# Fitting a minibinder to the charged surface of FCF1

How does a binder grip a surface where oily side chains lie among charges of both signs? This site on the rRNA-processing protein FCF1 homolog poses that problem: covering nonpolar groups is favorable, but stripping water from their charged neighbors is costly.

Target: MSLLPVQHTAGSPYHILVDTNFINFSIKAKLDIVQSMMDCLYAKCIPCITDCVMAEIEKLGMKFRVALRIAKDPRFERLPCTHKGTYADDCLVQRVIQHKCYIVATVDRDLKRRIRKIPGVPIMYISNHRYNIERMPDDYGAPRF

Starting minibinder, 63 residues: GNREIERLYEEAIDEVGDEFSAEKQRARRRRKEMSDRQWDRFQSDLFDRFDRAIERVYRRFQQ

Modelled complex:
Amino acid sequence: MSLLPVQHTAGSPYHILVDTNFINFSIKAKLDIVQSMMDCLYAKCIPCITDCVMAEIEKLGMKFRVALRIAKDPRFERLPCTHKGTYADDCLVQRVIQHKCYIVATVDRDLKRRIRKIPGVPIMYISNHRYNIERMPDDYGAPRF
Amino acid sequence: GNREIERLYEEAIDEVGDEFSAEKQRARRRRKEMSDRQWDRFQSDLFDRFDRAIERVYRRFQQ
């Protein structure tokens, strides 16, 4: 048995906002979300779910019960929202405008286009059986290992 | 080769995603015409159709 690679984190773990379809597609691709995020970034990762995204999943019904169970995993950080009646994608855009500490994980091309207009927000996406990231510049955060 | 198959898979996923986004925006333009209960059912149906469409693409390209 060989030694496992040592991962270096530069300060805080990465906090990654997820949308509903990122969770749903991860289930279809048979990807464990936390592990796949760490495989992509080589650092500790905390998936974050807003009240608006949680409410969206809760309203989808029994066919999406696995997505709901995953969203309630204690390794996910729940992010409270003060706004009401807000669409989940608008909630995510508003949060990254207000706080420049998040990565956004989404498969929604409309949401990707909106996030690309916000400077310095990396976007995580799914490519056949793995997560990939765009817009991870040197001046955004800690170096990757 | 494998790269061409992977590209066709990603193109199919993108097409499904574009239709989902378009339907989502069309539905939002009609939000005022729906009760909360009608809206929740429509959203559940929309997400279910997207989920089924993604599953069909996945099975088509599975080896």
């Amino acid at each position: 048995m060989s030694l496992l690679p040592v991962q270096h984190t530069a300060g805080s773990p990465y906090h990654i906002l997820v949308d509903t379809n990122f969770i749903n597609f991860s289930i279809k691709a048979k990807l464990d979300i936390v592990q796949s995020m760490m495989d992509c970034l080589y650092a500790k990762c905390i998936p974050c779910i807003t009240d608006c995204v949680m409410a969206e999943i809760e309203k989808l019904g029994m066919k999406f019960r696995v997505a709901l169970r995953i969203a309630k995993d204690p390794r996910f950080e729940r992010l409270p929202c003060t706004h009401k009646g807000t669409y989940a994608d608008d909630c995510l855009v508003q949060r990254v405008i207000q706080h420049k500490c998040y990565i956004v994980a989404t498969v929604d091309r409309d949401l990707k286009r909106r996030i690309r207009k916000i400077p310095g927000v990396p976007i995580m996406y799914i490519s056949n059986h793995r997560y990939n990231i765009e817009r991870m510049p040197d001046d955004y955060g800690a170096p990757r290992f | 080769g494998n790269r061409e198959i992977e590209r066709l898979y990603e193109e199919a996923i993108d097409e499904v995603g574009d239709e989902f986004s378009a339907e989502k925006q069309r539905a939002r333009r009609r939000r005022k015409e729906m009760s909360d209960r009608q809206w929740d059912r429509f959203q559940s149906d929309l997400f279910d159709r997207f989920d089924r469409a993604i599953e069909r693409v996945y099975r088509r390209f599975q080896q």

All structures and binding outcomes here are computed; none comes from an experiment. Each design mutates the running best, and its mutations carry forward only if it takes that place.

## Design 1: Tyr9→Phe, Asp51→Ser, Tyr58→Phe

What follows from removing two hydroxyls and shortening an acid to serine?

Prediction: Computed binding is about unchanged, so the start remains the running best. Phe9 settles against target Ser127 and Asn128, and Phe58 adds target Phe25 and Ala29. These gains may offset Asp51's lost salt bridge to target Lys28.

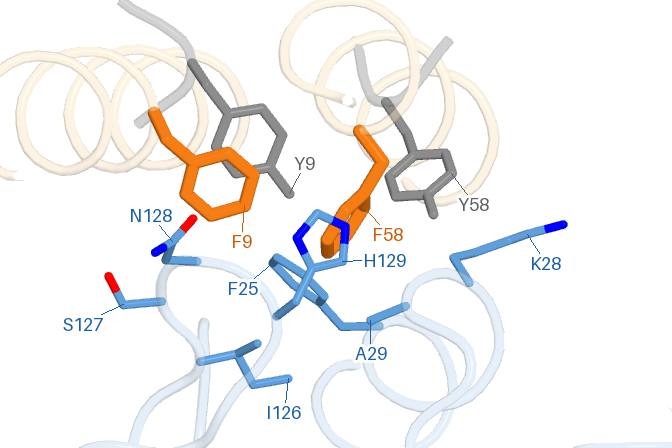
Tyr58→Phe and Tyr9→Phe (old gray, new orange) with target Phe25, Ala29, Ser127 and Asn128 (blue). Throughout, dashed lines are the polar contacts of just the one model drawn; the text counts only contacts that most of the models share.

## Design 2: Phe47→His, Tyr58→Phe

What if one helix 2 ring gains polarity while another loses it?

Prediction: Modelled binding is far weaker. Phe47 had nestled among target Thr20, Asn21, Glu56, Leu60 and Phe64. The binder now sits differently, with His47 hydrogen-bonding to target Arg114. A polar ring may suit the original, partly oily patch poorly.

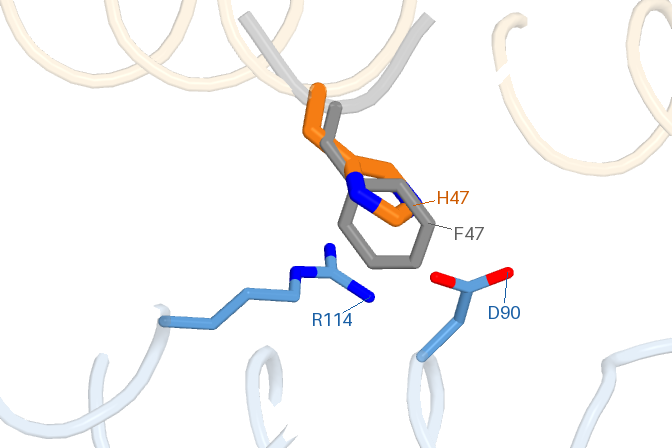
Phe47→His with target Asp90 and Arg114, the old binder superimposed on the new pose.

## Design 3: Asp48→Met, Phe50→Leu

How do flexible nonpolar chains fare in helix 2?

Prediction: Expected affinity decreases sharply. Met48 still touches target Lys63 and Phe64 but cannot form the salt bridge to the lysine. Position 50 shifts from target Asn21 to Phe25, and binder Asp14 loses target Arg109.

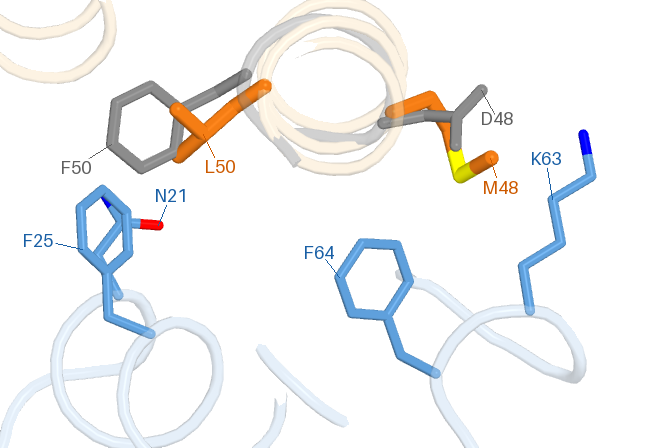
Asp48→Met and Phe50→Leu with target Asn21, Phe25, Lys63 and Phe64.

## Design 4: Asp18→Gly, Ser21→Ala, Lys24→Glu

What if helix 1 sheds polar groups and reverses a charge?

Prediction: This is a much poorer predicted binder, and it docks differently. Gone are Asp18's salt bridge to target Arg109, Ser21's hydrogen bond to target Asp108, and Lys24's bridges to target Asp89 and Asp108. Those acids would probably repel Glu24.

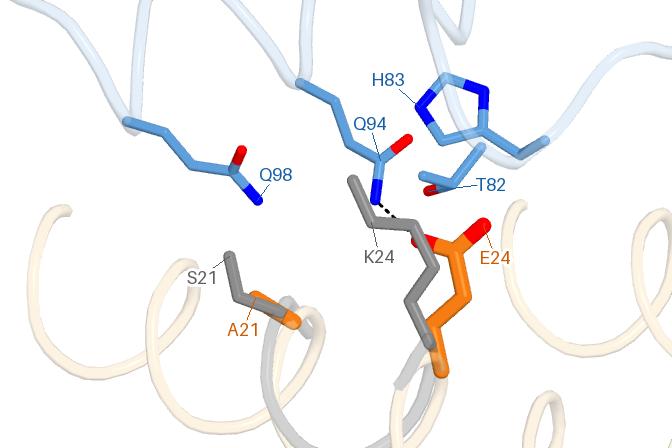
Lys24→Glu and Ser21→Ala with target Gln94 and Gln98, the old binder superimposed on the new pose.

## Design 5: Ser21→Asp, Trp39→Phe

What about another acid in helix 1 and a smaller ring in helix 2?

Prediction: Computed affinity increases, making this the running best. Asp21 trades serine's hydrogen bond to target Asp108 for one to the backbone of target Asp110, while Phe39 keeps tryptophan's contact with target Tyr87. The backbone bond may outweigh repulsion from Asp108 and binder Lys24's lost bridge to it, though neither mutation is tested alone.

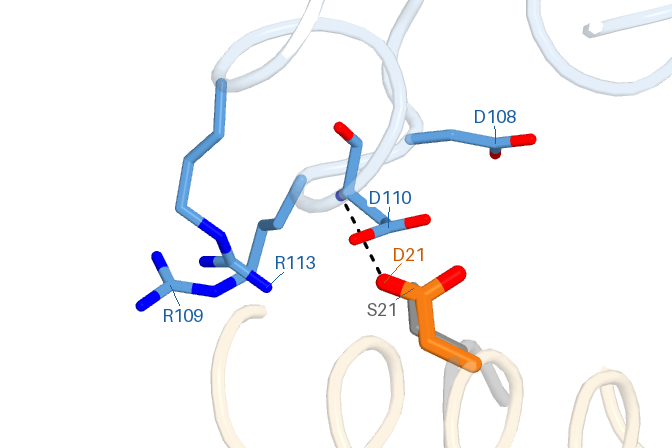
Ser21→Asp with target Asp108, Arg109 and Asp110.

## Design 6: Phe47→His, Tyr58→Phe

How does this pair behave alongside binder Asp21 and Phe39?

Prediction: It comes out far behind in the prediction. Phe47 had occupied its patch and Tyr58 had touched target Lys28. The mutant cannot be placed reliably, so its contacts are unknown.

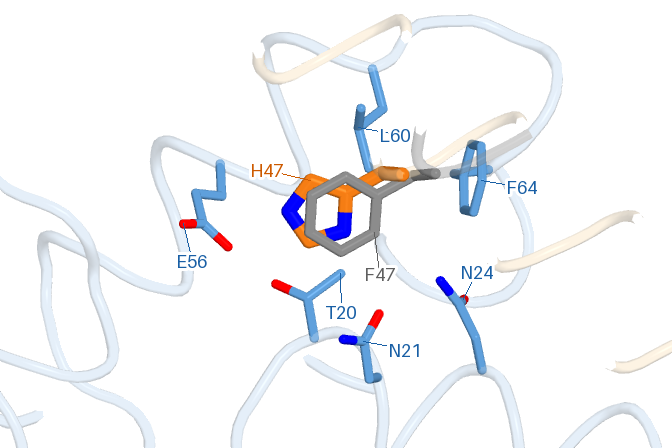
Phe47→His with target Asn21, Leu60 and Phe64.

## Design 7: Phe47→Thr, Asp48→Thr

What do adjacent threonines do in helix 2?

Prediction: Modelled binding is much weaker, with no dependable arrangement. Threonine offers neither Phe47's broad ring nor Asp48's charge for target Lys63, and its branching may also destabilize the helix.

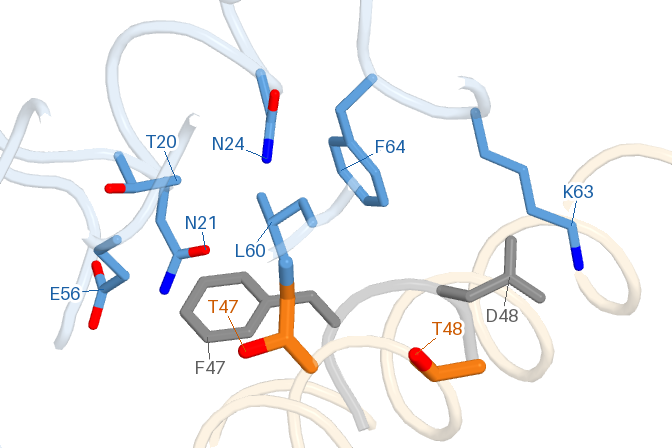
Phe47→Thr and Asp48→Thr with target Leu60, Lys63 and Phe64.

## Design 8: Phe47→Met, Asp51→Leu

And if a ring and an acid both become oily chains?

Prediction: Expected affinity decreases greatly. Met47 keeps target Leu60 and Phe64 but loses Thr20, Asn21 and Glu56. Leu51 touches target Lys28 without the former salt bridge. Oiliness alone seems insufficient here.

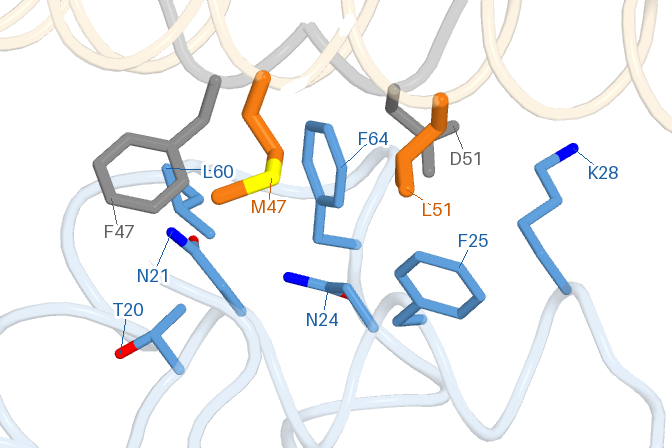
Phe47→Met and Asp51→Leu with target Lys28, Leu60 and Phe64.

## Design 9: Glu6→Phe, Asp21→Tyr

What happens when rings replace two helix 1 acids?

Prediction: The result is a far poorer predicted binder. Phe6 rests on target Asn128 without glutamate's hydrogen bond. Tyr21 still hydrogen-bonds to target Asp110, but no longer to its backbone. Either loss could matter.

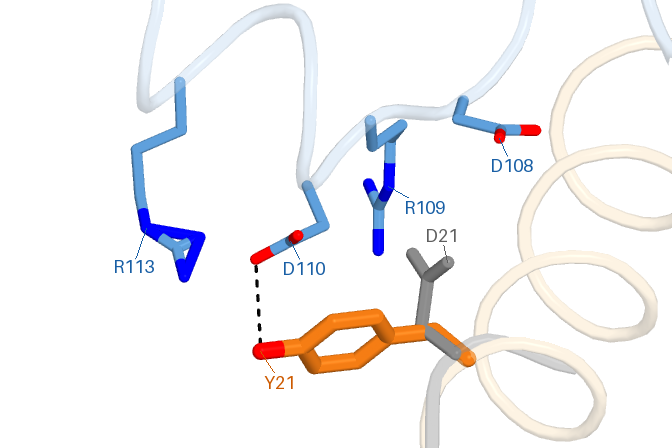
Asp21→Tyr with target Asp108 and Asp110.

## Design 10: Ile54→Glu, Tyr58→Trp

How does the far end of helix 2 respond to charge and bulk?

Prediction: Computed binding is far weaker, and the binder's placement is uncertain. Ile54 had covered target Phe25 and Lys28, with Tyr58 also against that lysine. Glutamate may be costly to bury there, or tryptophan too large.

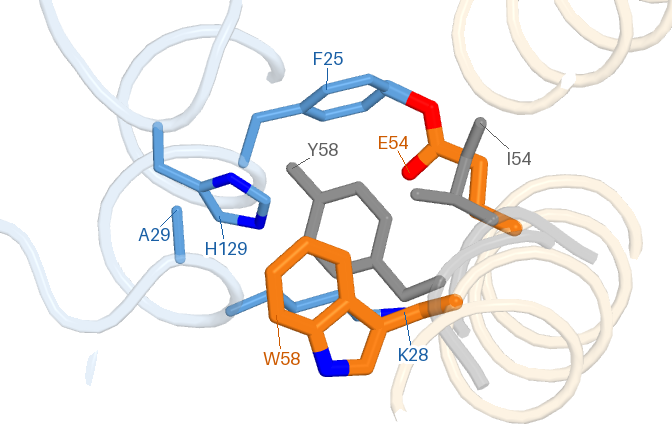
Ile54→Glu and Tyr58→Trp with target Phe25 and Lys28.

## Design 11: Ser44→Ala, Arg52→Asp, Tyr58→Phe

What if helix 2 sheds two hydroxyls and reverses a charge?

Prediction: This design comes out ahead in the prediction and becomes the running best. Where Arg52 put a positive charge near target Lys63, Asp52 forms a salt bridge. Ala44 stays against target Leu60 without serine's hydrogen bond, and Phe58 extends from target Lys28 onto Phe25 and Ala29. Turning repulsion into attraction plausibly helps, but the gain belongs to the trio.

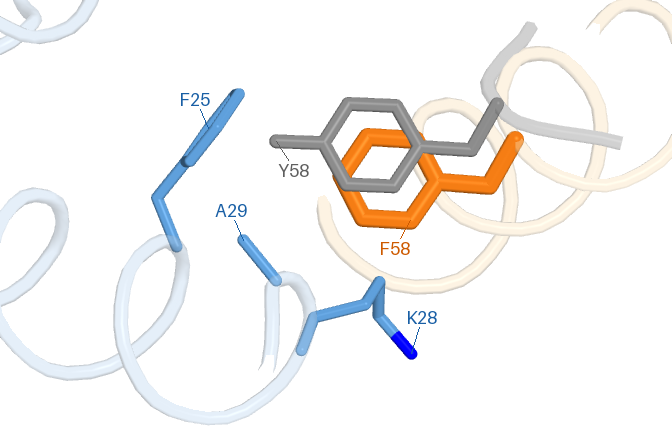
Tyr58→Phe with target Phe25, Lys28 and Ala29.

## Design 12: Asp14→Glu, Phe50→Ile

What comes of changing shapes while keeping charges?

Prediction: Modelled affinity decreases steeply. The longer Glu14 loses the salt bridge to target Arg109, and Ile50 only grazes target Asn21, where phenylalanine had rested. Geometry appears to matter beyond chemical class.

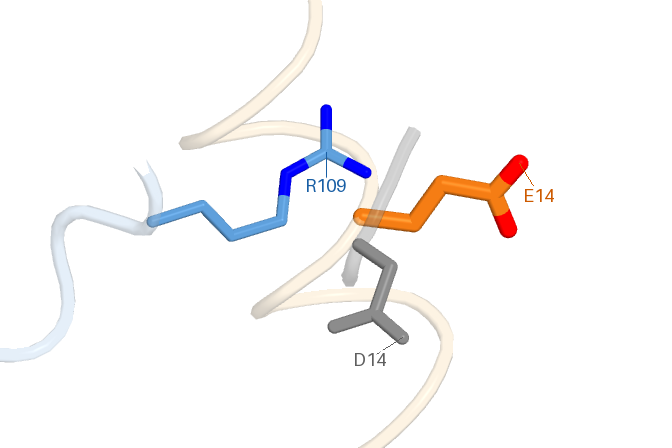
Asp14→Glu with target Arg109.

## Design 13: Ile13→Arg, Ala27→Leu, Phe47→His

What if larger helix 1 residues accompany the histidine?

Prediction: Expected binding is much weaker, and no trustworthy complex emerges. Ile13 had lain against target Phe25, while Ala27 had no lasting partner. Making both positions 13 and 47 polar may spoil their packing.

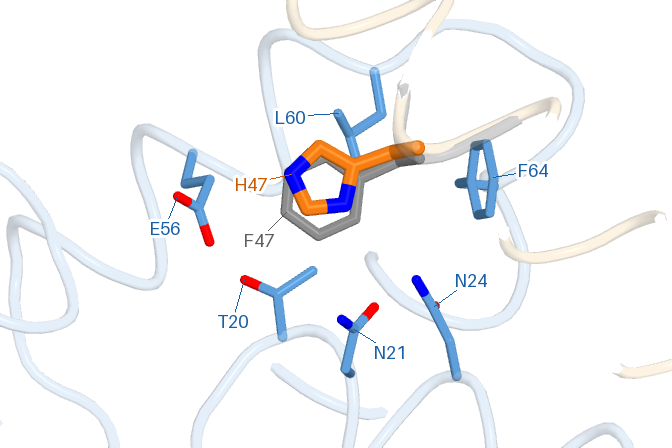
Phe47→His with target Leu60 and Phe64, the variant superimposed on the earlier pose.

## Design 14: Phe47→His, Asp51→Ser, Ile54→Leu

What about mutating successive turns of helix 2?

Prediction: The design falls far behind in the prediction. His47 hydrogen-bonds to target Asn21 but loses target Glu56. Ser51 makes hydrogen bonds in place of salt bridges to target Lys28 and Lys63, and Leu54 merely brushes target Phe25. The new bonds apparently cannot repay the losses.

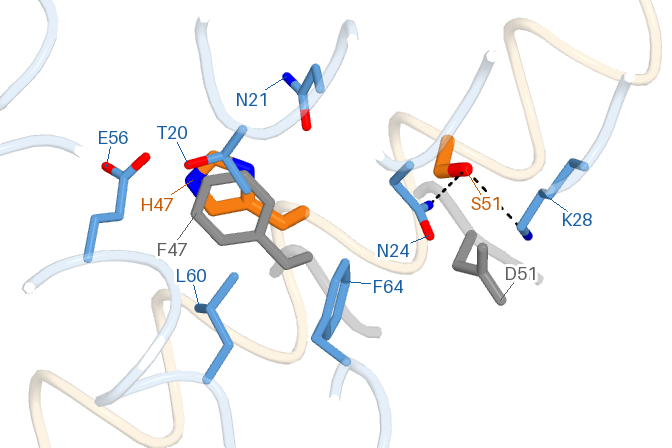
Phe47→His and Asp51→Ser with target Asn21, Asn24 and Lys28.

## Design 15: Phe47→His, Asp48→Gly, Asp51→Ser

How does the histidine fare with fewer acids nearby?

Prediction: This is a much poorer predicted binder. His47 again bonds to target Asn21, but gives up target Thr20 and Glu56. The salt bridges from positions 48 and 51 vanish, and glycine may loosen the helix.

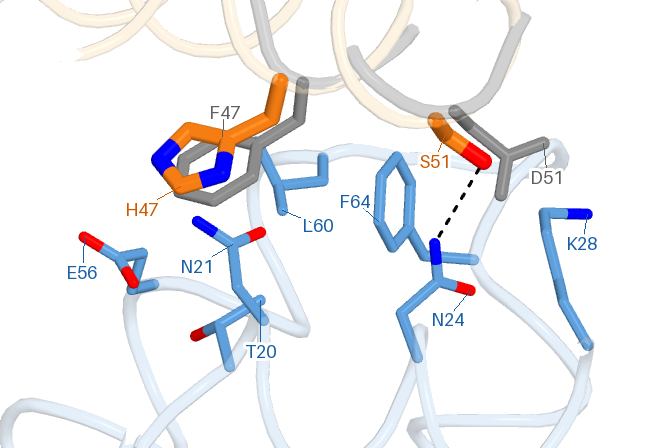
Phe47→His and Asp51→Ser with target Asn21, Asn24 and Phe64.

## Design 16: Glu6→Leu, Tyr9→Phe, Gly17→Ala

What if helix 1 becomes more nonpolar?

Prediction: Computed affinity decreases sharply. Leu6 sits more closely on target Asn128, Phe9 loses tyrosine's contact with target His129, and position 17 still has no steady partner. These modest shifts do not readily explain the drop.

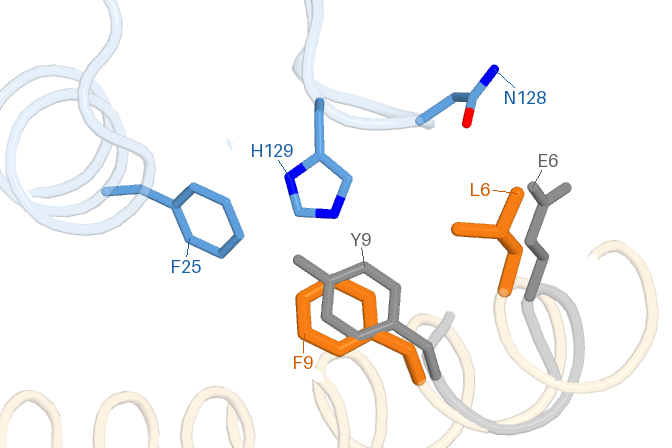
Glu6→Leu and Tyr9→Phe with target Phe25, Asn128 and His129.

## Design 17: Ile13→Arg, Phe47→His

What do these mutations do with binder Ala27 left alone?

Prediction: Modelled binding is far weaker, again without a reliable placement. Leu27 is therefore unnecessary for such a drop, which may reflect disrupted packing on target Phe25, Leu60 and Phe64.

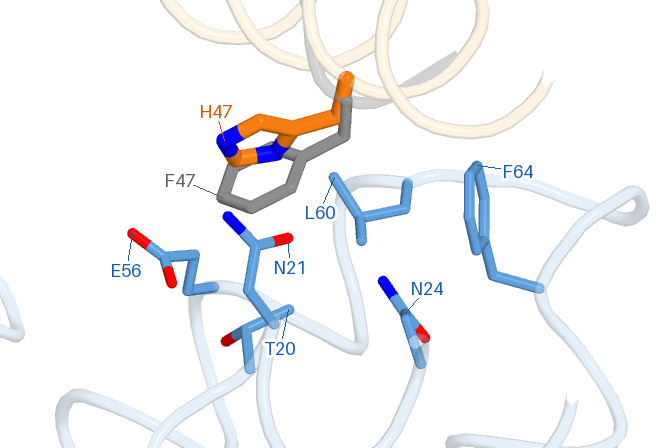
Phe47→His with target Leu60 and Phe64, the variant overlaid on the earlier pose.

## What does this target want?

Design 11 is the overall best, a far better predicted binder than the start. It carries Ser21→Asp, Trp39→Phe, Ser44→Ala, Arg52→Asp and Tyr58→Phe.

Final sequence: GNREIERLYEEAIDEVGDEFDAEKQRARRRRKEMSDRQFDRFQADLFDRFDDAIERVFRRFQQ

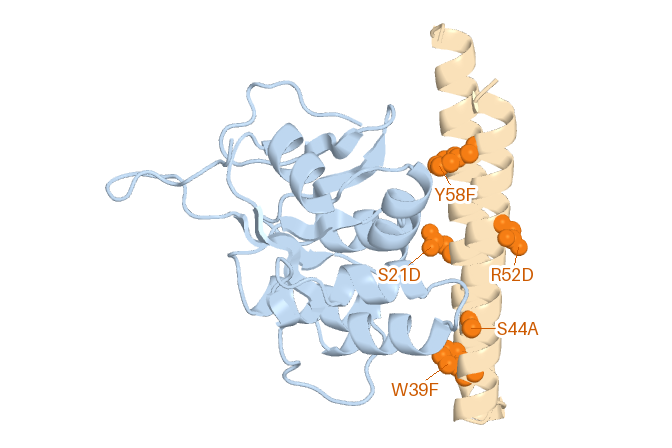
The final complex, with the target pale blue, the binder pale orange and mutated side chains as orange spheres.

On helix 2, the predictions favor nonpolar packing bordered by acids. Phe47 fills the patch around target Leu60 and Phe64, with small Ala44 alongside. Phe39 meets target Tyr87, Phe50 meets target Asn21, and Ile54 and Phe58 cover target Phe25. Binder Asp40, Asp48, Asp51, Asp52 and Glu55 pair with the target's Lys59, Lys63 and Lys28.

On helix 1, they favor nonpolar Ile13 against target Phe25, Asp14 and Asp18 beside target Arg109, Asp21 at the backbone of target Asp110, and Lys24 and Arg28 facing target Asp89.

They disfavor designs that replace Phe47 or Phe50, put charge at positions 13 or 54, or exchange salt-bridging acids for oily chains. Because the mutations come in groups, these preferences for individual positions remain inferences.